Reading a nanobody interface on an HPr family phosphocarrier protein

The surface covered here is a mostly nonpolar, methionine-rich patch on the target's helices, edged by arginines and by loops that carry a histidine, a lysine and a glutamate. The target is an HPr family phosphocarrier protein, a kind of protein best known for relaying phosphoryl groups during bacterial sugar uptake. The binder is a nanobody, a single antibody domain with three variable loops, CDR1 to CDR3, on a framework. Structures and outcomes alike are computed, by a model that scores predicted interfaces; nothing here is measured.

Target sequence: MGILNSKTNSNSDPEDPNSNKVVREFVVGNKLGLHARPAAMFVRIANRYNSEIWVEKDGEEINGKSIMGLMLLAAGCGSRLKVTAIGPDARDAVGDLQELISRKFDEE

Starting binder sequence: EVQLQASGGGLVQAGGSLRLSCAASRSLSILSVMGWYRQAPGKQRELVASIIGGDRTIYPDSVKGRFAISRDNAENTVYLQMNSLKPEDTAVYYCNTIDSDLDDFWGQGTQVTVSS

Predicted complex (target, then binder):
């Protein structure tokens, strides 16, 4: 963040449609991967936000607010997931999901 | 604390059937997601079937149409009916559940071996 007021510059205006889409890639780090518990934890966080949340693995994209979808990705340890959030709270949503994944879903 | 006891594994020829059972130490009504996973040597554990809320079922394509998950609340037991078994279904099968607080519970595995 520079010394310039971002409101004055408007390049990072929160109402900009480009600023409310966030894409991040993650690696699943827990030994058992995205089984029922991690999937439920992910959905619980995702449901706190109004943004759409989409998760892609190996070209298959599912609704990140769907526990059935997350479990069907069959994402094991080492899987690369692309998370896309779209909406006014997308950055906060991805931030919380990043924190969960970085903690390995509180598992080995 | 929930304890899960998996049973029903064994040796079966390709094309055969087995039924696995997972008995829970507590009422199934407090367990929101129940399922079966399998792990072959050198491979990661993978989803085989899940039942959510007592009536919504999930199957990966590799077993869809051949396997069926069901639950019996009176017996506190979840079943996996496995039909048209293939050698690639050979694995240790584990049952799993989570409660409403997202506490995670696994049974000990039961070996399924499918010979050609």
């Amino acid at each position: 963040m520079g010394i310039l007021n971002s409101k004055t510059n408007s390049n990072s205006d929160p109402e900009d449609p480009n600023s409310n889409k966030v894409v991040r890639e993650f690696v699943v780090g827990n030994k058992l991967g995205l089984h029922a518990r991690p999937a439920a934890m992910f959905v619980r966080i995702a449901n706190r936000y109004n943004s759409e949340i989409w998760v892609e693995k190996d070209g298959e994209e599912i609704n990140g607010k769907s526990i059935m979808g997350l479990m069907l990705l069959a994402a094991g340890c080492g899987s690369r997931l692309k998370v896309t959030a779209i909406g006014p709270d997308a950055r906060d949503a991805v931030g919380d999901l990043q924190e969960l994944i970085s903690r390995k879903f509180d598992e080995e | 604390e929930v304890q899960l006891q998996a049973s029903g594994g064994g040796l079966v020829q390709a094309g055969g059937s087995l039924r696995l059972s997972c008995a829970a130490s507590r009422s199934l009504s407090i367990l929101s997601v129940m399922g079966w996973y399998r792990q072959a040597p050198g491979k990661q554990r993978e989803l085989v079937a899940s039942i959510i809320g007592g009536d919504r079922t999930i199957y990966p394509d590799s077993v869809k149409g051949r396997f069926a998950i069901s639950r019996d609340n009176a017996e506190n037991t979840v079943y996996l009916q496995m039909n048209s078994l293939k050698p690639e279904d050979t694995a240790v099968y584990y049952c799993n559940t989570i409660d409403s607080d997202l506490d995670d519970f696994w049974g000990q595995g039961t070996q399924v071996t499918v010979s050609s």

Residues are numbered sequentially along each chain. On the target, the helices supply Ala36, Arg37, Ala40, Met41, Arg44, Ile67, Met68, Met71 and Leu72, while Lys31, Leu32, His35, Gly76, Cys77 and Glu107 lie in loops. In the starting model, the binder's Val33 (CDR1), Ile52 and Ile58 (CDR2) and Leu47 (framework) lie over the methionine side of the patch. CDR3 covers the Arg37 side through Ile98, Leu102 and Asp104. The framework adds Tyr37 and Gln44, whose side chains hydrogen-bond to the target's backbone at Ala36 and Cys77, and Arg45 and Trp106 beside the target's Leu32. Each variant below is compared with the working design, the best so far, which at first is the starting binder.

It seems that the Ile58Met variant is predicted to bind the target far less strongly than the working design, which stays unchanged. Ile58 sits in CDR2 and nestles against the target's Met68, Met71 and Leu72. The model cannot place the variant with confidence, so its new contacts cannot be read. Methionine is also nonpolar, so the likely problem is its longer, more flexible shape.

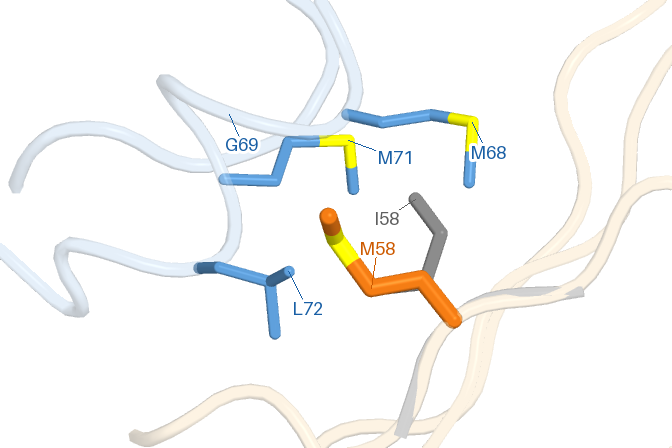
Ile58Met laid onto the earlier design's pose, with the old side chain gray, the new one orange and the target's Met68, Gly69, Met71 and Leu72 blue. The close-ups each come from a single predicted structure, whose polar contacts are dashed; a bond that most other predictions lack is treated as absent in the text.

With Leu102Gly, the predicted association of this binder with the target seems to deteriorate greatly, and the swap is dropped. Leu102, in CDR3, rests against the target's Ala40, Met41 and Arg44, and its backbone hydrogen-bonds to Arg37. Again the model gives no trustworthy placement. Glycine has no side chain to cover that nonpolar ground, which probably explains much of the drop.

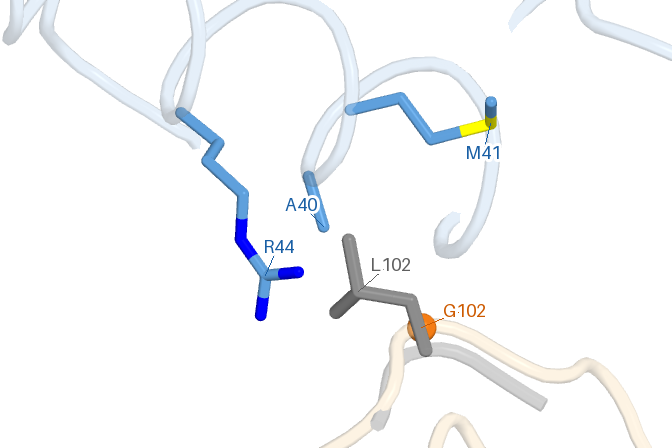
Leu102Gly laid onto the earlier design's pose, with the target's Ala40, Met41 and Arg44.

Introduced into this binder, Ile98Val is a predicted improvement for binding, and it is carried forward. Residue 98, in CDR3, touches the target's Ala36 and Arg37 both before and after. Gln44 gains a contact with Cys77, while Asp104 gives up its hydrogen bond to His35. The contacts do not settle the reason; perhaps the slightly smaller valine simply fits better.

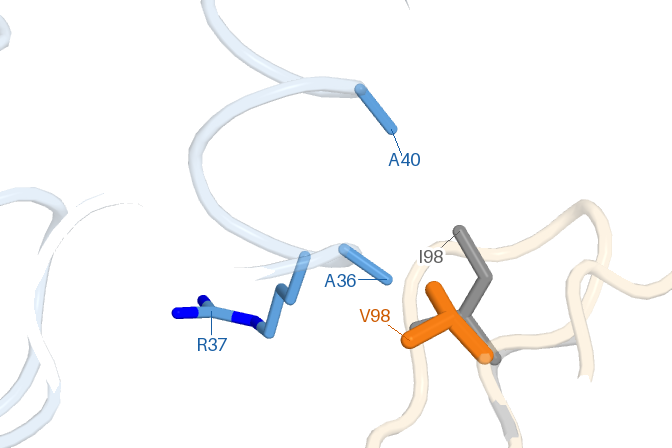
Ile98Val beside the target's Ala36, Arg37 and Ala40.

Engineered into the working design, the Asp104Glu mutation is predicted to preserve binding to the target at about the same level, and it is not kept. This CDR3 residue lies against the target's Arg37, an opposite charge, but also near Glu107, a like one. Glutamate keeps both neighbors and regains a hydrogen bond to His35, while Gln44 loses its packing on Gly76 and Cys77. Since the negative charge is unchanged, a similar result is plausible.

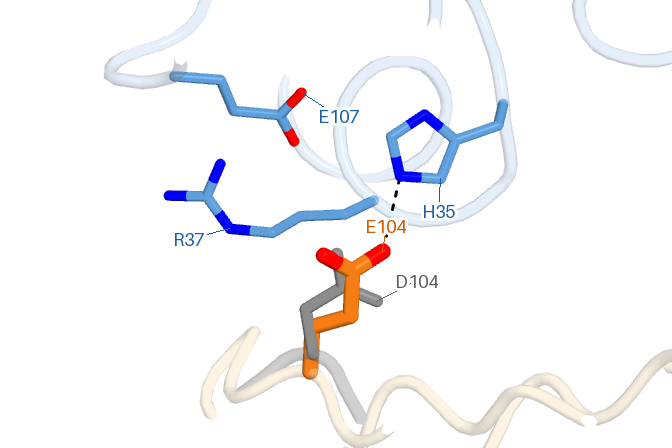
Asp104Glu with the target's His35, Arg37 and Glu107.

Under Ser100Asp, the predicted affinity of this binder hardly moves, and the working design stands. Residue 100, in CDR3, meets the target through its backbone, which hydrogen-bonds to Arg44 with either side chain. The new negative charge makes no side-chain contact in the model, which may be why it changes so little.

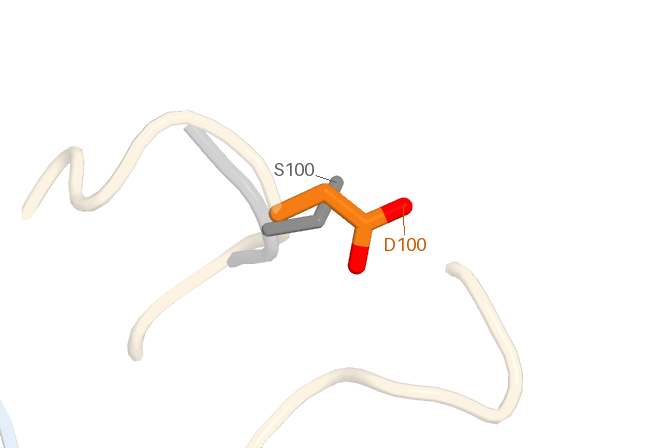
Ser100Asp, with no target residue close enough to be drawn.

It seems that the variant combining Ile30Ser, Ser32Leu and Ser100Asp is predicted to bind the target more strongly than the working design, and all three swaps are carried forward. Residues 30 and 32 are in CDR1, where neither had a steady contact with the target. Ser30 still has none, Leu32 only grazes Arg44, and Asp100 keeps its backbone hydrogen bond to that arginine. Elsewhere, Ile52 now lies against the target's Ile67 and Met68, so added nonpolar contact may contribute. Ser100Asp made little difference alone, but the gain cannot be assigned to any one swap.

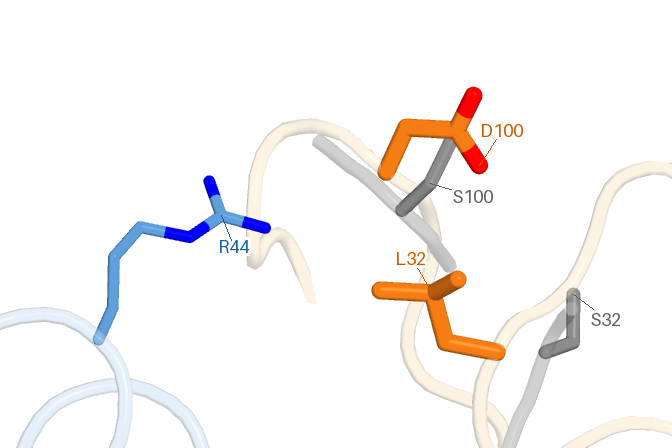
Ser100Asp and Ser32Leu, with the target's Arg44.

With Ile58Trp, the predicted association of this binder with the target seems to deteriorate greatly, so isoleucine stays. The old side chain sits among the target's Met68, Met71 and Leu72, and the model finds no reliable pose for the new one. Tryptophan is nonpolar but much bulkier, and probably too large for this spot.

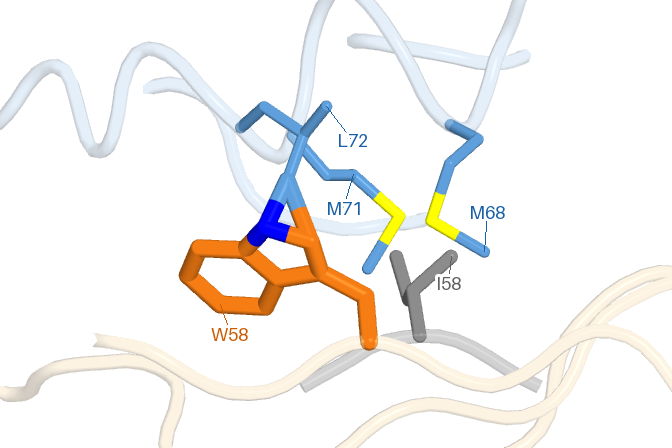
Ile58Trp with the target's Met68, Met71 and Leu72.

Introduced into this binder together, Tyr59Gln, Leu102Ile and Asp104Asn are a severe predicted setback for binding, and none is kept. In CDR2, residue 59 makes only a faint contact with the target's Leu72 before and after. In CDR3, Ile102 still covers Ala40, Met41 and Arg44, but the backbone hydrogen bond to Arg37 disappears, as does the one from Asp100 to Arg44. Asn104 stays on Arg37 without a negative charge. The lost hydrogen bonds may matter, but the swaps cannot be separated.

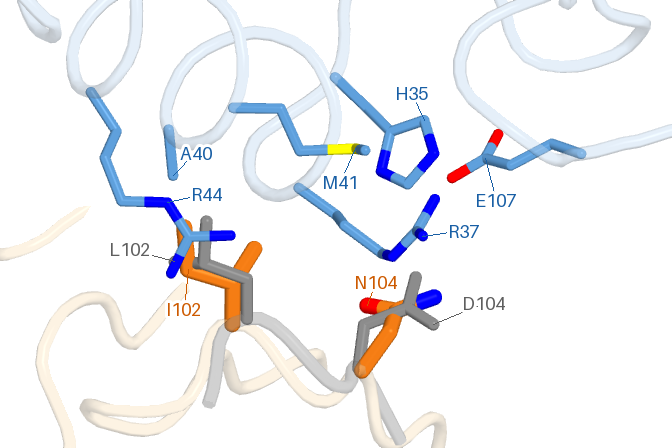
Leu102Ile and Asp104Asn with the target's His35, Arg37, Ala40, Met41, Arg44 and Glu107.

Engineered into the working design, the Arg56Ile mutation is predicted to preserve binding to the target at about the same level, and arginine remains. Residue 56, in CDR2, lies against the target's Met68 in both versions. Methionine is uncharged, so it probably gains little from the arginine's positive charge.

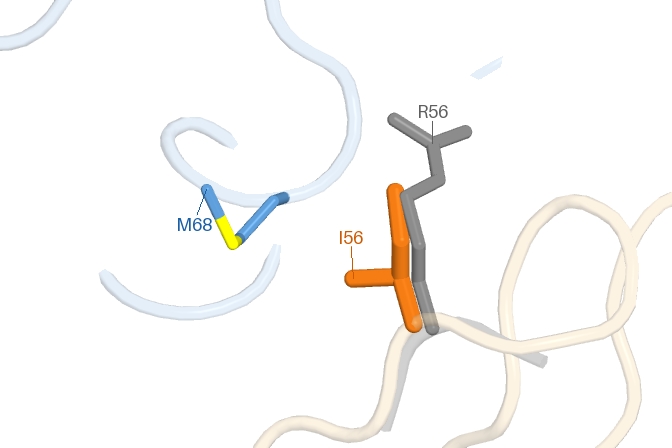
Arg56Ile beside the target's Met68.

Under Leu32Val, the predicted affinity of this binder hardly moves, and leucine is retained. The slight touch of this CDR1 residue on the target's Arg44 vanishes with the shorter valine. Both side chains are nonpolar, and so faint a contact probably carries little weight.

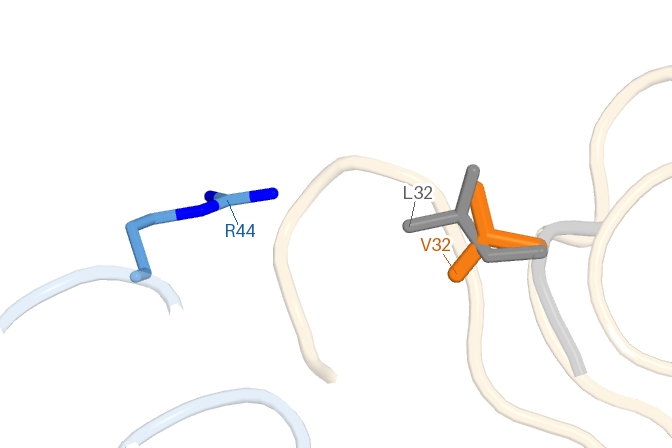
Leu32Val near the target's Arg44.

It seems that the variant combining Ile58Glu, Val98Ile and Asp103Arg is predicted to bind the target far less strongly than the working design, which is left as it was. The binder also settles in a different pose. Glu58 leaves the methionines and Leu72 for His35, with its side chain hydrogen-bonded to the backbone of Ala36. Ile98 touches Arg37 and Ala40, and Arg103, previously without a steady contact, presses on Arg44, a like charge. That repulsion and the charge placed at position 58 are both plausible causes, but they arrive together.

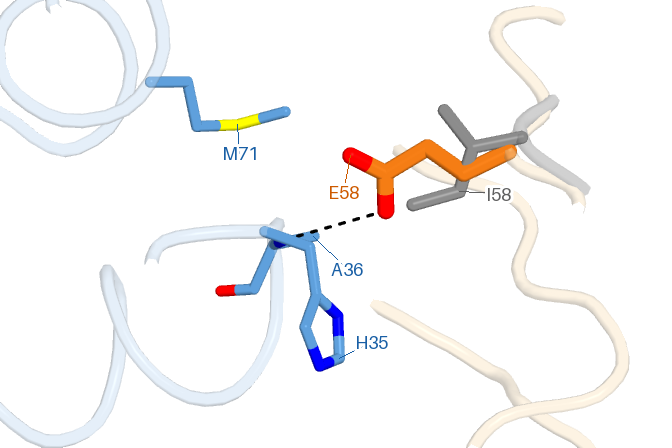
Ile58Glu, with the old binder laid onto the new pose and the target's His35, Ala36 and Met71.

With Ile58Val, Asp100Glu and Asp104His together, the predicted association of this binder with the target seems to deteriorate greatly, and all three are set aside. Val58 keeps the target's Met68 and Leu72 but loses Met71, as might be expected of a smaller side chain. Glu100 retains the backbone hydrogen bond to Arg44. His104 touches His35, Arg37 and Glu107, but without aspartate's negative charge. Which change costs most remains open.

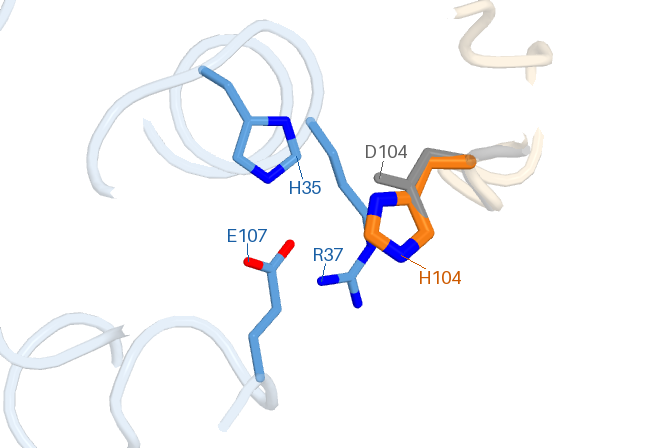
Asp104His with the target's His35, Arg37 and Glu107.

Introduced into this binder together, Tyr59Leu, Leu102Ile and Asp104Gly are a roughly neutral predicted change for binding, and the working design does not change. Leu59 still only brushes the target's Leu72. Ile102 keeps its nonpolar contacts and, this time, the backbone hydrogen bond to Arg37. Gly104 hardly reaches Arg37, Ile58 loses Leu72, and the backbone hydrogen bond from Asp100 to Arg44 goes. The contacts do not explain how binding holds despite these losses, though swaps may offset one another.

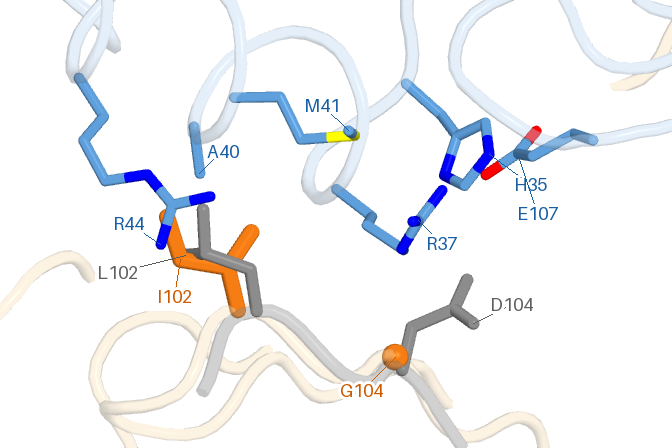
Leu102Ile and Asp104Gly with the target's His35, Arg37, Ala40, Met41, Arg44 and Glu107.

Engineered into the working design, the Ile58Glu, Leu102Ala and Asp104Thr mutations together are predicted to loosen binding to the target greatly, and none is kept. The model offers no dependable pose, so only the old contacts can be discussed. Glutamate would bring charge to the nonpolar ground of Met68, Met71 and Leu72, and alanine would offer less cover over Ala40 and Met41. Either could hurt, and the combination does not say which does.

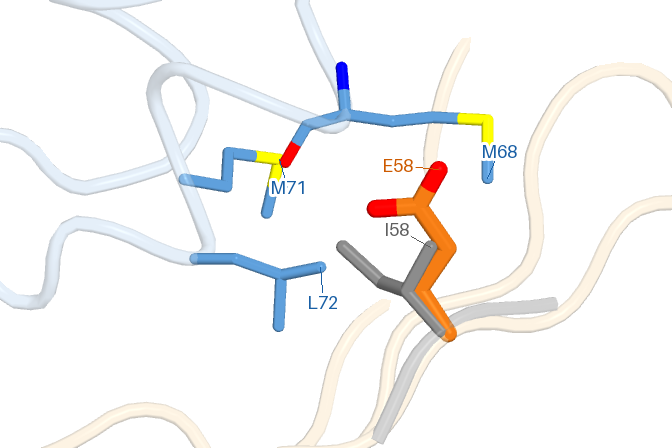
Ile58Glu laid onto the earlier design's pose, with the target's Met68, Met71 and Leu72.

Under Leu32Ser, Val98Ile and Asp104Glu together, the predicted affinity of this binder moves downward, and the working design stays. Ser32 loses the faint touch on Arg44, Ile98 keeps Arg37 but not Ala36, and Val33 also loses Ala36. Glu104 gains contact with His35, including a hydrogen bond, and remains near both Arg37 and Glu107. Reduced nonpolar contact around Ala36 may contribute, but no single swap can be blamed.

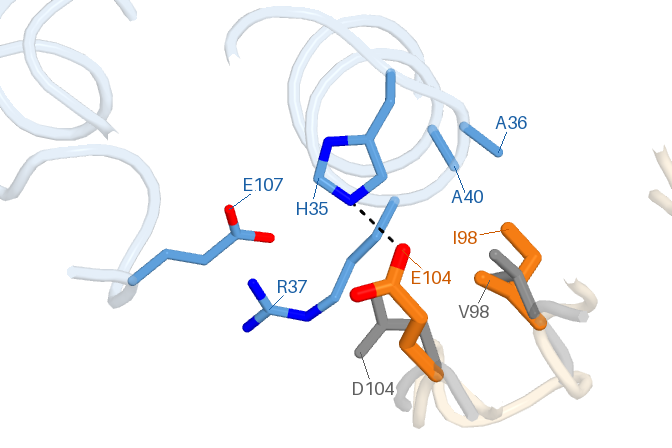
Asp104Glu and Val98Ile with the target's His35, Ala36, Arg37, Ala40 and Glu107.

It seems that the Ser50Asp variant is predicted to bind the target far less strongly than the working design, so serine stays. Ser50, in CDR2, only skims the target's Met71. Asp50 hydrogen-bonds to His35, but in a different overall pose. A negative charge probably sits poorly beside the methionines, and one new hydrogen bond does not make up for it.

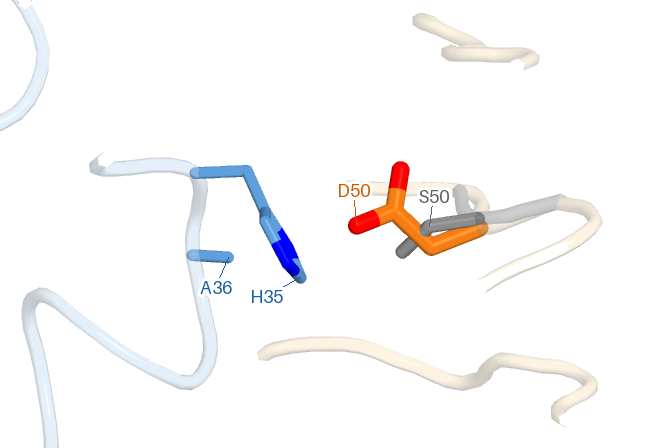
Ser50Asp, with the old binder laid onto the new pose and the target's His35 and Ala36.

With Asp104Thr, the predicted association of this binder with the target seems to deteriorate greatly, and aspartate remains. Threonine still rests on the target's Arg37, so the listed contacts do not explain the size of the drop. Losing the negative charge beside that arginine is a possible cause, but an incomplete one, since glycine at this position was tolerated alongside two other swaps.

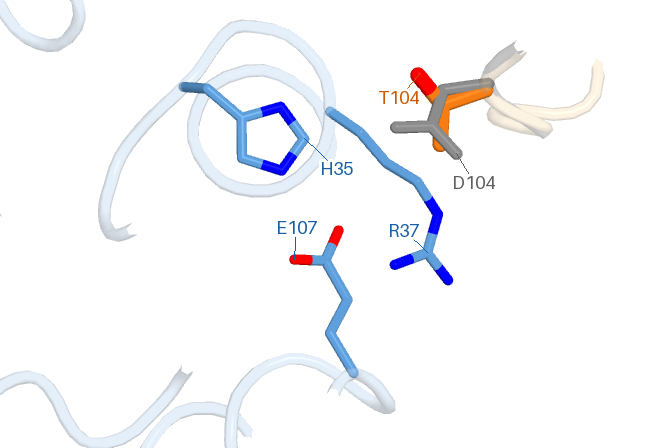
Asp104Thr with the target's His35, Arg37 and Glu107.

The best design overall is therefore the starting binder with Ile98Val, Ile30Ser, Ser32Leu and Ser100Asp, and it is predicted to bind far more strongly than the start.

Best binder sequence: EVQLQASGGGLVQAGGSLRLSCAASRSLSSLLVMGWYRQAPGKQRELVASIIGGDRTIYPDSVKGRFAISRDNAENTVYLQMNSLKPEDTAVYYCNTVDDDLDDFWGQGTQVTVSS

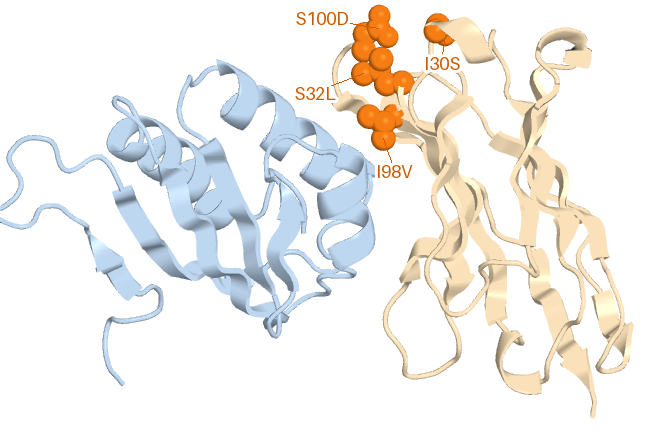
The whole final complex, with the target pale blue, the binder pale orange and the side chains that differ from the start as orange spheres.

What does this target want from a binder? Above all, the predictions favor a compact nonpolar side chain at position 58, over Met68, Met71 and Leu72. Isoleucine is the best found: methionine and tryptophan each fail alone, and valine and glutamate appear only in combinations that fall far. Position 102 favors a branched nonpolar residue over Ala40 and Met41. Glycine alone is very costly there, while isoleucine appears in one combination that holds and one that does not. At position 98, valine is favored over isoleucine beside Ala36 and Arg37.

Position 104 favors a negative charge near Arg37. Aspartate and glutamate score alike, and threonine is much worse, though the tolerated glycine combination keeps this lesson tentative. Position 100 contributes through its backbone, and positions 32 and 56 accept single swaps with little change. Tyr37, Gln44, Arg45, Leu47 and Trp106 also line the modelled interface, but they are never varied, so their importance is only suggested by their contacts. The predictions advise against placing negative charge at position 50, near the methionines, and against bulky or charged residues at position 58.